Working through edits to a nanobody against tRNA-specific adenosine deaminase

The target here is tRNA-specific adenosine deaminase.

Target sequence: MKEKKQLKYDIAYLRIASEWSKLSYCKRKQVGAIIVRDRMIISDGYNGTPTGFENCCEDEEGLTKWFVLHAEANAISKVARSTQTCENATLYITLSPCKECSKLIHQSGIKRVVFQYGYRDTTGLEFLEKAGVVVNQIEDLG
Starting nanobody: QVQLQESGGGLVQAGGSLRLSCAASGNGYKFNAMGWYRQAPGKEREFVAAIYIGGSTDYADSVKGRFTISRDNAKNTVYLQMNSLKPEDTAVYYCASQLREYWGQGTQVTVSS

Modelled complex:
């Protein structure tokens, strides 16, 4: 019974993350993230440049600039600047986290990651699984 | 809502082999990491093997080289191939989801000398 209700909420939160991904101005990938704690959305993010930088993710050669932030990093950074905490939170993200962001996710106290689409390299997801972070995937949001 | 069902246990002579299966069913989630645990009478439940989303595996030292965990994603089933069985492998074997949130009912493996 609880799992069935949790699935409904997980789908809803992933749909919100999907809407946030559409705000990304990056050309290579558009990723959205939502952080939920105690059934409240405490943060959101999409991949993009840091505050104060031009809204252009690619250099003149079409490569992603080194300082472009991933959606999950943006969402976590917003919490770090607030009175909220990621401790025991759930991260909802439209594309599975890379290995570099997976370290940040774990270290921030996030205990559950729900993602929609997987990236070919699963190193980050396996790191999270081994670190004791619950990892769930929902591809079909209905 | 996740349901795990083990099968394949039984009585086998030392040196023999068994293959355990764990069929998983869930409402809308894909299973990523699964593991096998065992509990002998009077002992604590102990880790045996795990398989992760990308296919990497971990094994307890006591079973390395003898047991192999594998997965059939199409059937949503995880297997434990147990070779060169020893009497000390006698236990109830449980499959579990990631972080042991969900457990099967267990299947008895008895290895006679």
């Amino acid at each position: 019974m609880k799992e069935k209700k949790q699935l409904k909420y997980d789908i809803a939160y992933l749909r919100i993350a999907s809407e946030w991904s559409k705000l990304s101005y990056c050309k290579r990938k558009q990723v959205g993230a939502i952080i939920v704690r105690d059934r409240m959305i405490i943060s959101d993010g999409y991949n993009g440049t840091p505050t104060g930088f031009e809204n252009c993710c690619e250099d003149e050669e079409g490569l992603t600039k080194w300082f472009v932030l991933h959606a999950e990093a943006n969402a976590i950074s917003k919490v770090a600047r607030s009175t909220q905490t990621c401790e025991n939170a759930t991260l909802y993200i439209t594309l599975s986290p890379c290995k570099e962001c997976s370290k940040l996710i774990h270290q921030s106290g996030i205990k559950r990651v729900v993602f929609q689409y997987g990236y070919r390299d699963t190193t980050g997801l396996e790191f999270l699984e081994k670190a004791g972070v619950v990892v769930n995937q929902i591809e079909d949001l209905g | 809502q996740v349901q795990l069902q083990e099968s394949g246990g039984g009585l086998v002579q030392a040196g023999g082999s068994l293959r355990l299966s764990c069929a998983a069913s869930g409402n809308g989630y894909k299973f990523n990491a699964m593991g096998w645990y065992r509990q002998a009478p009077g002992k604590e439940r102990e880790f045996v093997a795990a398989i992760y989303i990308g296919g990497s595996t971990d094994y307890a030292d006591s079973v390395k080289g003898r047991f192999t965990i594998s997965r059939d994603n199409a059937k949503n089933t995880v297997y434990l191939q147990m070779n060169s069985l020893k009497p000390e492998d006698t236990a109830v074997y449980y499959c579990a989801s990631q972080l042991r949130e969900y457990w099967g009912q267990g299947t008895q493996v008895t290895v006679s000398s």

The structures are computed, and so is every call on whether an edit strengthens, weakens or leaves binding unchanged; nothing here was measured.

Trial 1 makes three edits to the nanobody at once: Tyr29 to Val, Tyr52 to Arg and Tyr102 to Lys (numbers simply count along the chain). In the starting design, Tyr29 packs against the target's Leu7, Asp10, Asn136 and Ile138 and hydrogen-bonds to Asp10. Tyr52 lies over Glu126, Glu129 and Lys130, and Tyr102 packs on and hydrogen-bonds to Glu3. Computationally, the binder carrying all three edits binds far less favorably than the working design, which stays as it was. The model can't place the new side chains reliably, so there are no new contacts to read. Possibly the loss of three aromatic side chains outweighs anything the added positive charges gain near the target's acids, but the edits can't be separated.

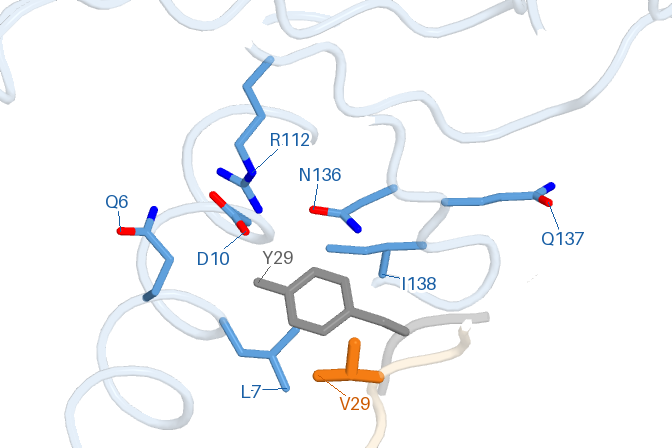
Close-up of Tyr29 to Val, old side chain gray, new one orange and target residues blue (Gln6, Leu7, Asp10, Arg112, Asn136, Gln137, Ile138), with the variant laid onto the earlier design's pose. Only one of the repeated predictions is pictured each time, with dashes for its possible hydrogen bonds; the discussion ignores those that don't recur across predictions.

Trial 2 is a single edit, Tyr29 to Phe. It keeps the ring that sits among Leu7, Asn136 and Ile138 but removes the hydroxyl, and with it the means to hydrogen-bond to the target's Asp10. By the model's reckoning, the Phe29 variant is a much weaker binder than the working design, so Tyr29 stays. Again there is no trustworthy placement for the new side chain. The likely reason is the missing hydroxyl, since that is all the edit takes away.

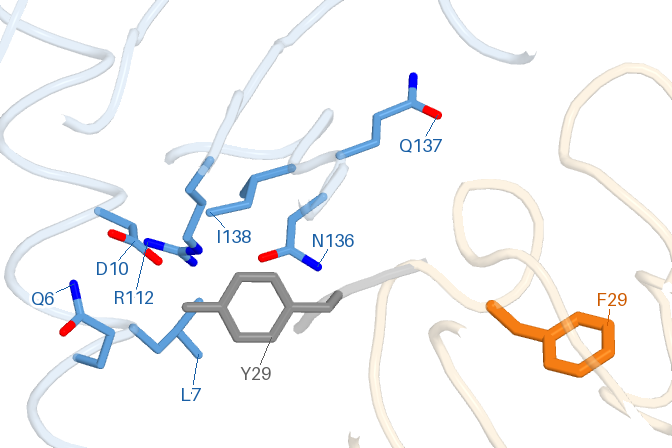
Close-up of Tyr29 to Phe, with the target's Gln6, Leu7, Asp10, Arg112, Asn136, Gln137 and Ile138 drawn and the variant laid onto the earlier design's pose.

Trial 3 changes Tyr52 to Glu. Tyr52 is in the second binding loop (CDR2), where its side chain packs on the target's Glu126, Glu129 and Lys130. Versus the working design, Tyr52 to Glu is predicted to bind far worse, and it is dropped. The model gives no dependable position for Glu52. My inference is charge: a negative side chain next to Glu126 and Glu129 should be repelled, and nearby Lys130 apparently doesn't make up for it.

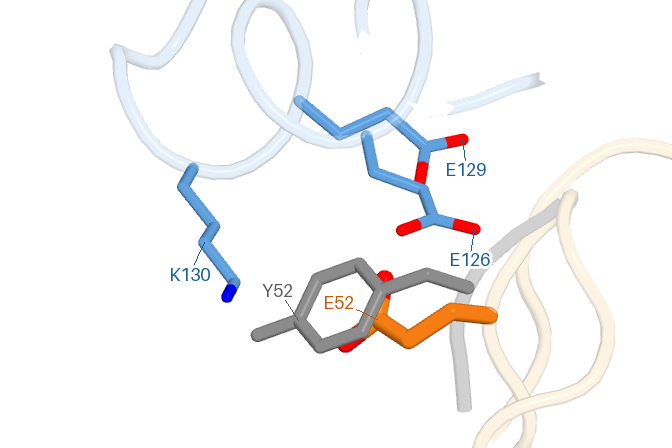
Close-up of Tyr52 to Glu, with the target's Glu126, Glu129 and Lys130 drawn.

Trial 4 changes Gly28 to Ser. Gly28 is in the first binding loop (CDR1), next to Tyr29, and makes only a glancing contact with the target's Leu7. Computationally, the binder carrying Ser28 binds better than the working design, so Ser28 is carried forward. Ser28 itself only grazes Glu3. Nearby, the Tyr29 side chain gains a hydrogen bond to the backbone of Leu7, while Lys30 loses its backbone pairing with Gln137 and its packing there. With gains and losses this mixed, the contacts don't really explain the improvement.

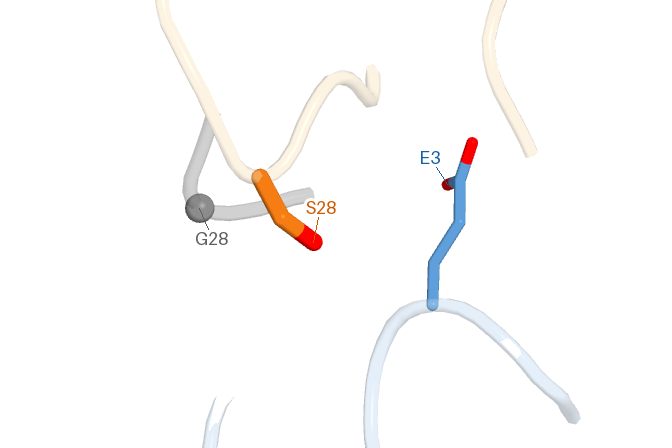
Close-up of Gly28 to Ser, with the target's Glu3 drawn and the old binder laid onto the new pose.

Trial 5 changes Ile53 to Thr. Ile53, in CDR2, packs on the target's Phe115, Leu125, Glu126 and Glu129, and its backbone hydrogen-bonds to Glu129. By the model's reckoning, the Thr53 variant is a far weaker binder than the working design, so Ile53 stays. Thr53 keeps the backbone bond and adds a side-chain hydrogen bond to Glu129, but it packs only on Leu125. Tyr29 also loses its bond to the Leu7 backbone, though Lys30 regains its backbone pairing with Gln137. In this background, the lost greasy contact probably costs more than the new hydrogen bond returns.

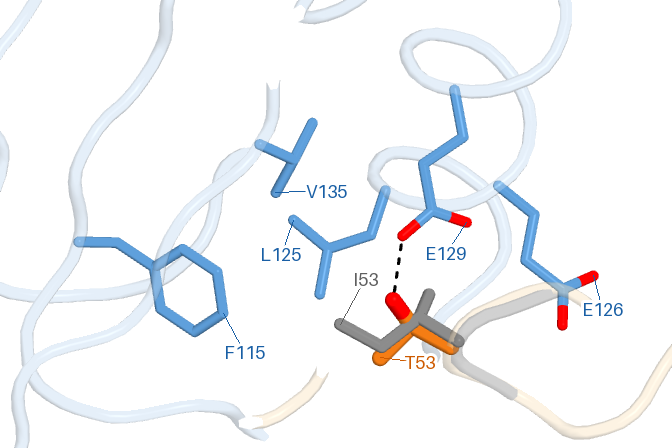
Close-up of Ile53 to Thr, with the target's Phe115, Leu125, Glu126, Glu129 and Val135 drawn.

Trial 6 puts Ser at the same place, Ile53 to Ser, so the same packing on Phe115, Leu125, Glu126 and Glu129 is at stake. Versus the working design, Ile53 to Ser is predicted to bind far worse, and it is not kept. Ser53 hydrogen-bonds to Glu129 through both backbone and side chain but no longer packs on anything. Tyr29 loses its bond to the Leu7 backbone, Ala33 its backbone bond to Glu129, and Tyr52 its packing on Glu129, while Lys30 regains its contacts with Gln137. Ser is smaller and more polar than Ile, which probably explains the lost packing.

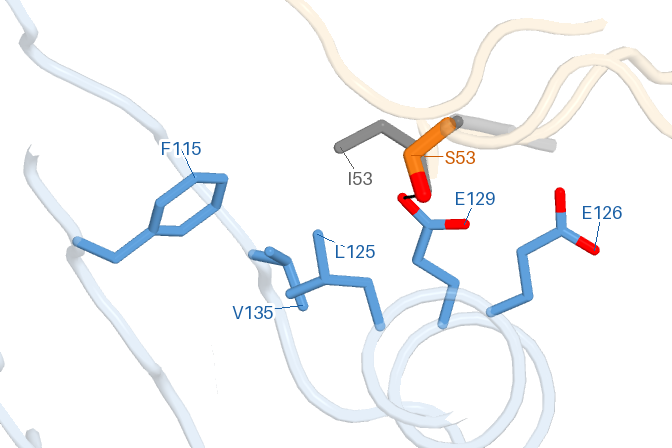
Close-up of Ile53 to Ser, with the target's Phe115, Leu125, Glu126, Glu129 and Val135 drawn.

Trial 7 changes Tyr102 to Trp. Tyr102 is in the third binding loop (CDR3) and hydrogen-bonds to the target's Glu3. Computationally, the binder carrying Trp102 binds less favorably than the working design, which is left unchanged. Trp102 packs on Glu3 without hydrogen-bonding to it. Gln1 now packs on Glu3 too, but the Gln98 side chain loses its bond to the backbone of Val133. Swapping a hydrogen bond to an acid for plain packing is the likely cost here.

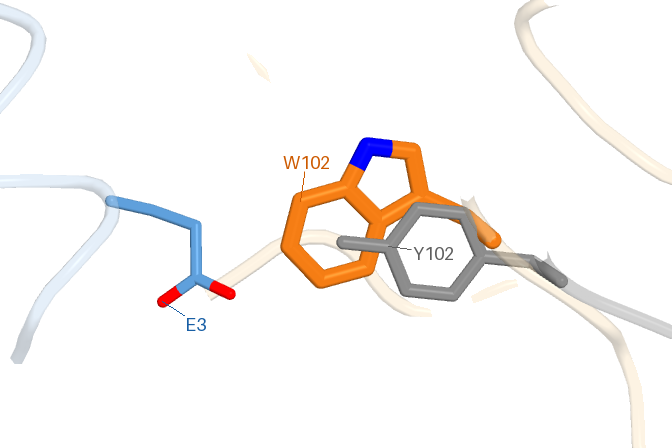
Close-up of Tyr102 to Trp, with the target's Glu3 drawn.

Trial 8 changes Asn32 to Leu. The Asn32 side chain, in CDR1, hydrogen-bonds to the backbone of the target's Val135. By the model's reckoning, the Leu32 variant is a weaker binder than the working design, so Asn32 stays. Leu32 only brushes Glu129, Val135 and Asn136, although Lys30 recovers its backbone pairing and packing with Gln137. Leu has no polar group to replace the lost hydrogen bond, which fits the predicted drop.

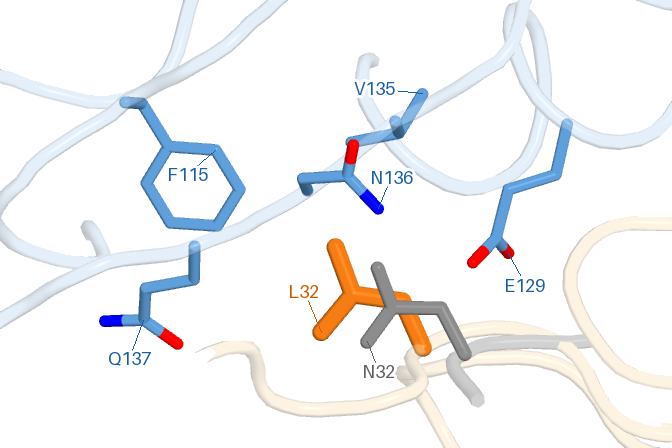
Close-up of Asn32 to Leu, with the target's Phe115, Glu129, Val135, Asn136 and Gln137 drawn.

Trial 9 changes Gly55 to Lys. Gly55 is in CDR2, and its backbone hydrogen-bonds to the target's Glu126. Versus the working design, Gly55 to Lys is predicted to bind far worse, and Gly55 is retained. The backbone bond to Glu126 survives, and Lys30 packs on Gln137 again. But Tyr29 loses its bond to the Leu7 backbone, and Asn32 its bond to the Val135 backbone. The long Lys side chain may disturb how the nanobody sits, and its positive charge shows no salt bridge to Glu126 in return.

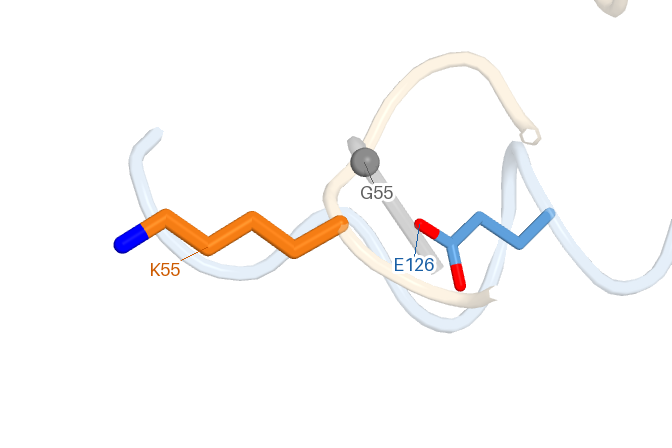
Close-up of Gly55 to Lys, with the target's Glu126 drawn.

Trial 10 combines Ile53 to Val, Gly54 to Tyr and Ser56 to Asn, all in CDR2. Ile53 packs on Phe115, Leu125, Glu126 and Glu129 and bonds to Glu129 through its backbone. Gly54 makes a backbone hydrogen bond to Glu126, and Ser56 reaches Glu126 with both backbone and side chain. Computationally, the binder carrying this trio binds far less favorably than the working design, and none of it is kept. The new side chains have no reliable placement. A large Tyr where there was no side chain is one plausible problem, but the trial can't single it out.

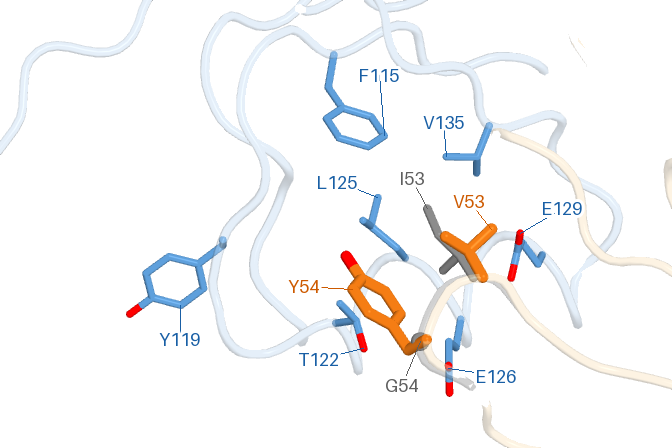
Close-up of Gly54 to Tyr and Ile53 to Val, with the target's Phe115, Tyr119, Thr122, Leu125, Glu126, Glu129 and Val135 drawn and the variant laid onto the earlier design's pose.

Trial 11 changes Gly54 alone, to His. What is at stake is the backbone hydrogen bond from Gly54 to the target's Glu126. By the model's reckoning, the His54 variant is a much weaker binder than the working design, so Gly54 stays. The model doesn't settle on a position for His54. Size is the likely trouble, as Gly has no side chain to accommodate and His has a bulky one.

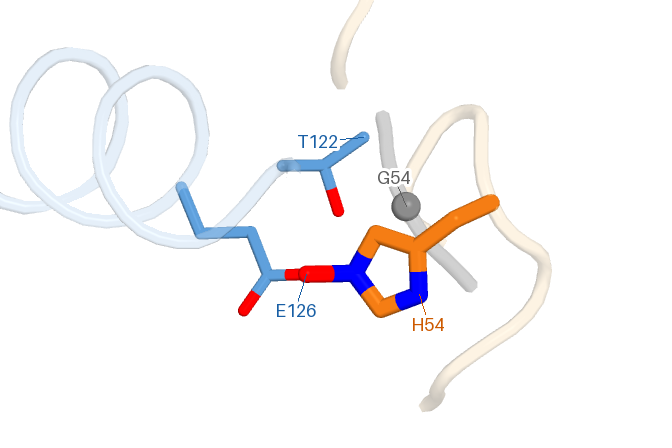
Close-up of Gly54 to His, with the target's Thr122 and Glu126 drawn.

Trial 12 combines Ile53 to Thr, Leu99 to Ala and Tyr102 to Trp. Ile53 and Tyr102 have the contacts described above; Leu99, in CDR3, packs on the target's Gly132 and Val134. Versus the working design, the triple edit is predicted to bind better, and all three changes are carried forward. Thr53 packs on Thr122 and Leu125 and hydrogen-bonds to Glu129 through backbone and side chain. Ala99 keeps only Val134, and Trp102 both packs on and hydrogen-bonds to Glu3. Lys30 regains its contacts with Gln137, and Asn32 switches its hydrogen bond from the Val135 backbone to Gln137. Tyr29 loses its bond to the Leu7 backbone, and Ala33 its bond to Glu129. Thr53 and Trp102 each looked worse alone, so the gain seems to depend on the combination; Leu99 to Ala was never tested by itself.

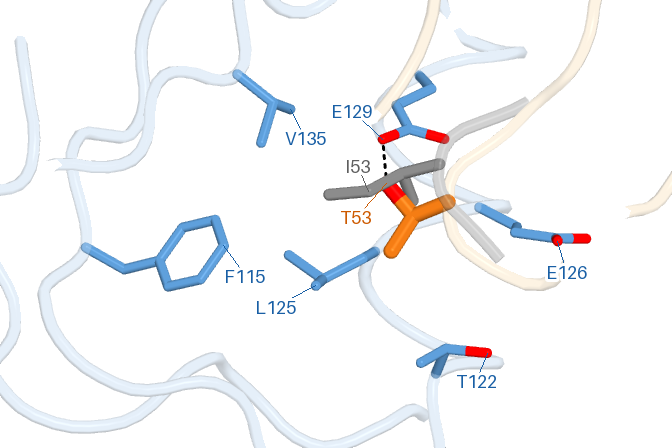
Close-up of Ile53 to Thr, with the target's Phe115, Thr122, Leu125, Glu126, Glu129 and Val135 drawn.

Trial 13 changes Lys30 to Thr. Lys30 pairs backbone to backbone with the target's Gln137, packs on it, and forms a salt bridge with Glu139. Computationally, the binder carrying Thr30 binds about as well as the working design, which keeps its Lys. Thr30 holds both contacts with Gln137 but gives up the salt bridge, and Ser56 loses its backbone bond to Glu126. The salt bridge probably adds little here, since losing it makes no clear difference.

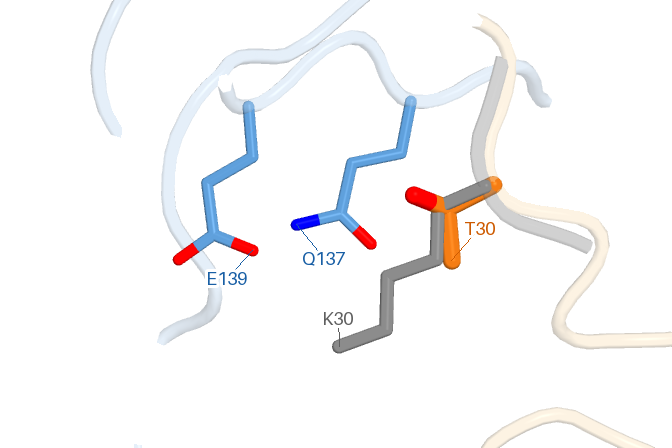
Close-up of Lys30 to Thr, with the target's Gln137 and Glu139 drawn.

Trial 14 combines Tyr29 to Arg, Gln98 to Met and Ala99 to Trp. Tyr29 packs on Leu7, Asn136 and Ile138 and hydrogen-bonds to Asp10. The Gln98 side chain bonds to the backbones of Glu129, Val133 and Val135 and packs on Glu129, and Ala99 packs on Val134. By the model's reckoning, the triple variant is a far weaker binder than the working design, so it is set aside. Arg29 gains salt bridges to Glu3 and Asp10 and a hydrogen bond to Asn136, but sits near the like-charged Arg112. Trp99 packs on Gly132 and bonds to the Glu129 backbone, while Met98 hardly meets Glu129. Met can't replace Gln's hydrogen bonds, a likely part of the loss, though the trial can't apportion blame.

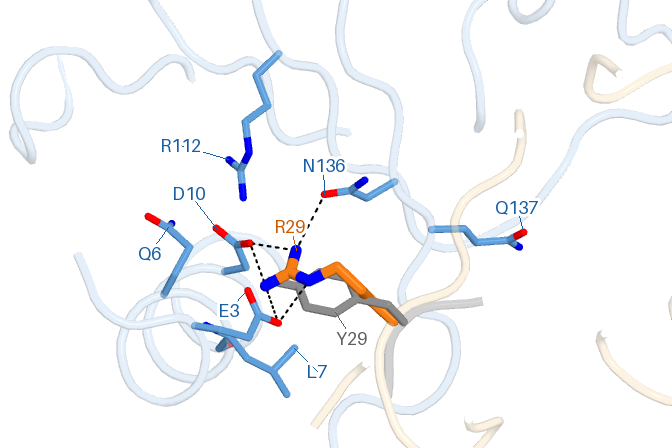
Close-up of Tyr29 to Arg, with the target's Glu3, Gln6, Leu7, Asp10, Arg112, Asn136 and Gln137 drawn.

Trial 15 changes Glu101 to Thr. Glu101, in CDR3, packs on the target's Val134 and hydrogen-bonds to Asn136. Versus the working design, Glu101 to Thr is predicted to bind about equally well, and Glu101 stays. Thr101 just skims Val134 and loses the bond to Asn136. Those contacts therefore seem to count for little in the prediction.

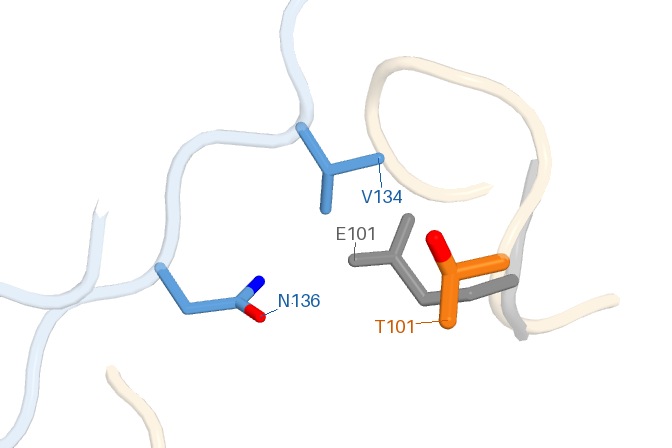
Close-up of Glu101 to Thr, with the target's Val134 and Asn136 drawn.

Trial 16 combines Thr53 to Ile, Gln98 to Ala and Trp102 to Tyr. Thr53 packs on Thr122 and Leu125 and hydrogen-bonds to Glu129, Gln98 holds the backbones of Glu129, Val133 and Val135, and Trp102 packs on and bonds to Glu3. Computationally, the binder with these edits binds far less favorably than the working design, and none is kept. Ile53 recovers Phe115, but Ala98 has no lasting contact and Tyr102 scarcely meets Glu3. Asn32 and Glu101 also lose their hydrogen bonds to Gln137 and Asn136. Ala's inability to replace Gln's side-chain bonds probably contributes, but the edits came together.

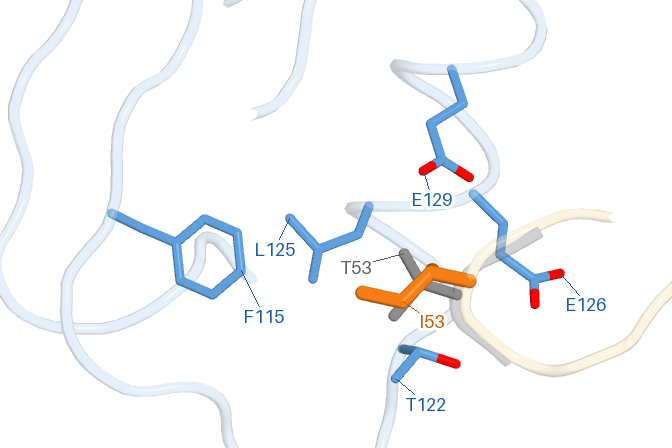
Close-up of Thr53 to Ile, with the target's Phe115, Thr122, Leu125, Glu126 and Glu129 drawn.

Trial 17 changes Phe31 to Ile. Phe31 is in CDR1, yet it has no lasting contact with the target. By the model's reckoning, the Ile31 variant is a stronger binder than the working design, so Ile31 is carried forward. Ile31 doesn't touch the target either; the one recorded gain is Gln1 packing on Glu3. That is thin evidence, and the contacts don't explain the result.

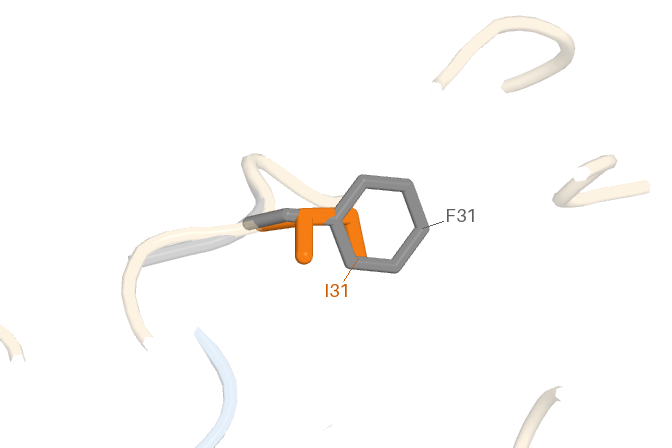
Close-up of Phe31 to Ile, with no target residue close enough to be drawn.

The best design overall is therefore the one carrying Ser28, Ile31, Thr53, Ala99 and Trp102, predicted to bind far better than the starting nanobody.

Final nanobody: QVQLQESGGGLVQAGGSLRLSCAASGNSYKINAMGWYRQAPGKEREFVAAIYTGGSTDYADSVKGRFTISRDNAKNTVYLQMNSLKPEDTAVYYCASQAREWWGQGTQVTVSS

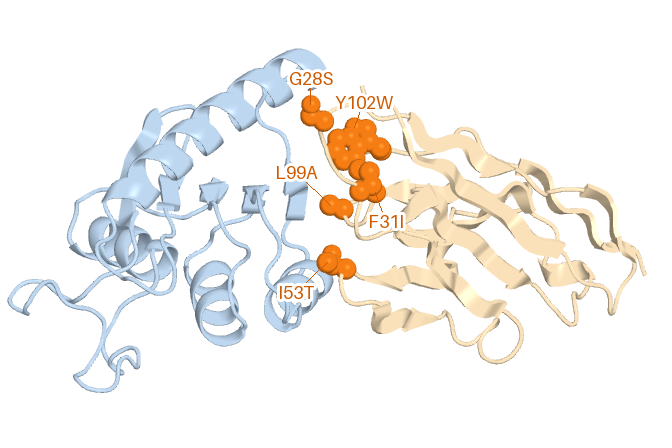
The whole final complex, target pale blue and binder pale orange, with the side chains that differ from the start shown as orange spheres.

So what does this target want from a binder, as far as the predictions go? At position 29 they favor Tyr, with its ring by Leu7 and Ile138 and its hydroxyl bonded to Asp10; even Phe looks far worse. Position 52 favors Tyr over Glu126, Glu129 and Lys130, and an acid there is best avoided. Positions 54 and 55 favor Gly, whose backbone bonds to Glu126; His at 54 and Lys at 55 both look costly. Ser56 also holds Glu126, but it was changed only within a group.

Position 98 appears to need Gln, bonding to the target's backbone, although Met and Ala were tried there only alongside other edits. Position 32 favors a polar side chain such as Asn over Leu. Position 102 suits an aromatic side chain that can hydrogen-bond to Glu3.

Positions 53, 99 and 102 are best judged together: Thr53 and Trp102 look worse singly but better alongside Ala99. Positions 30 and 101 seem tolerant, as Thr at either changes little. Ser28 and Ile31 are predicted to help for reasons the contacts don't show, so treat them as observations, not rules.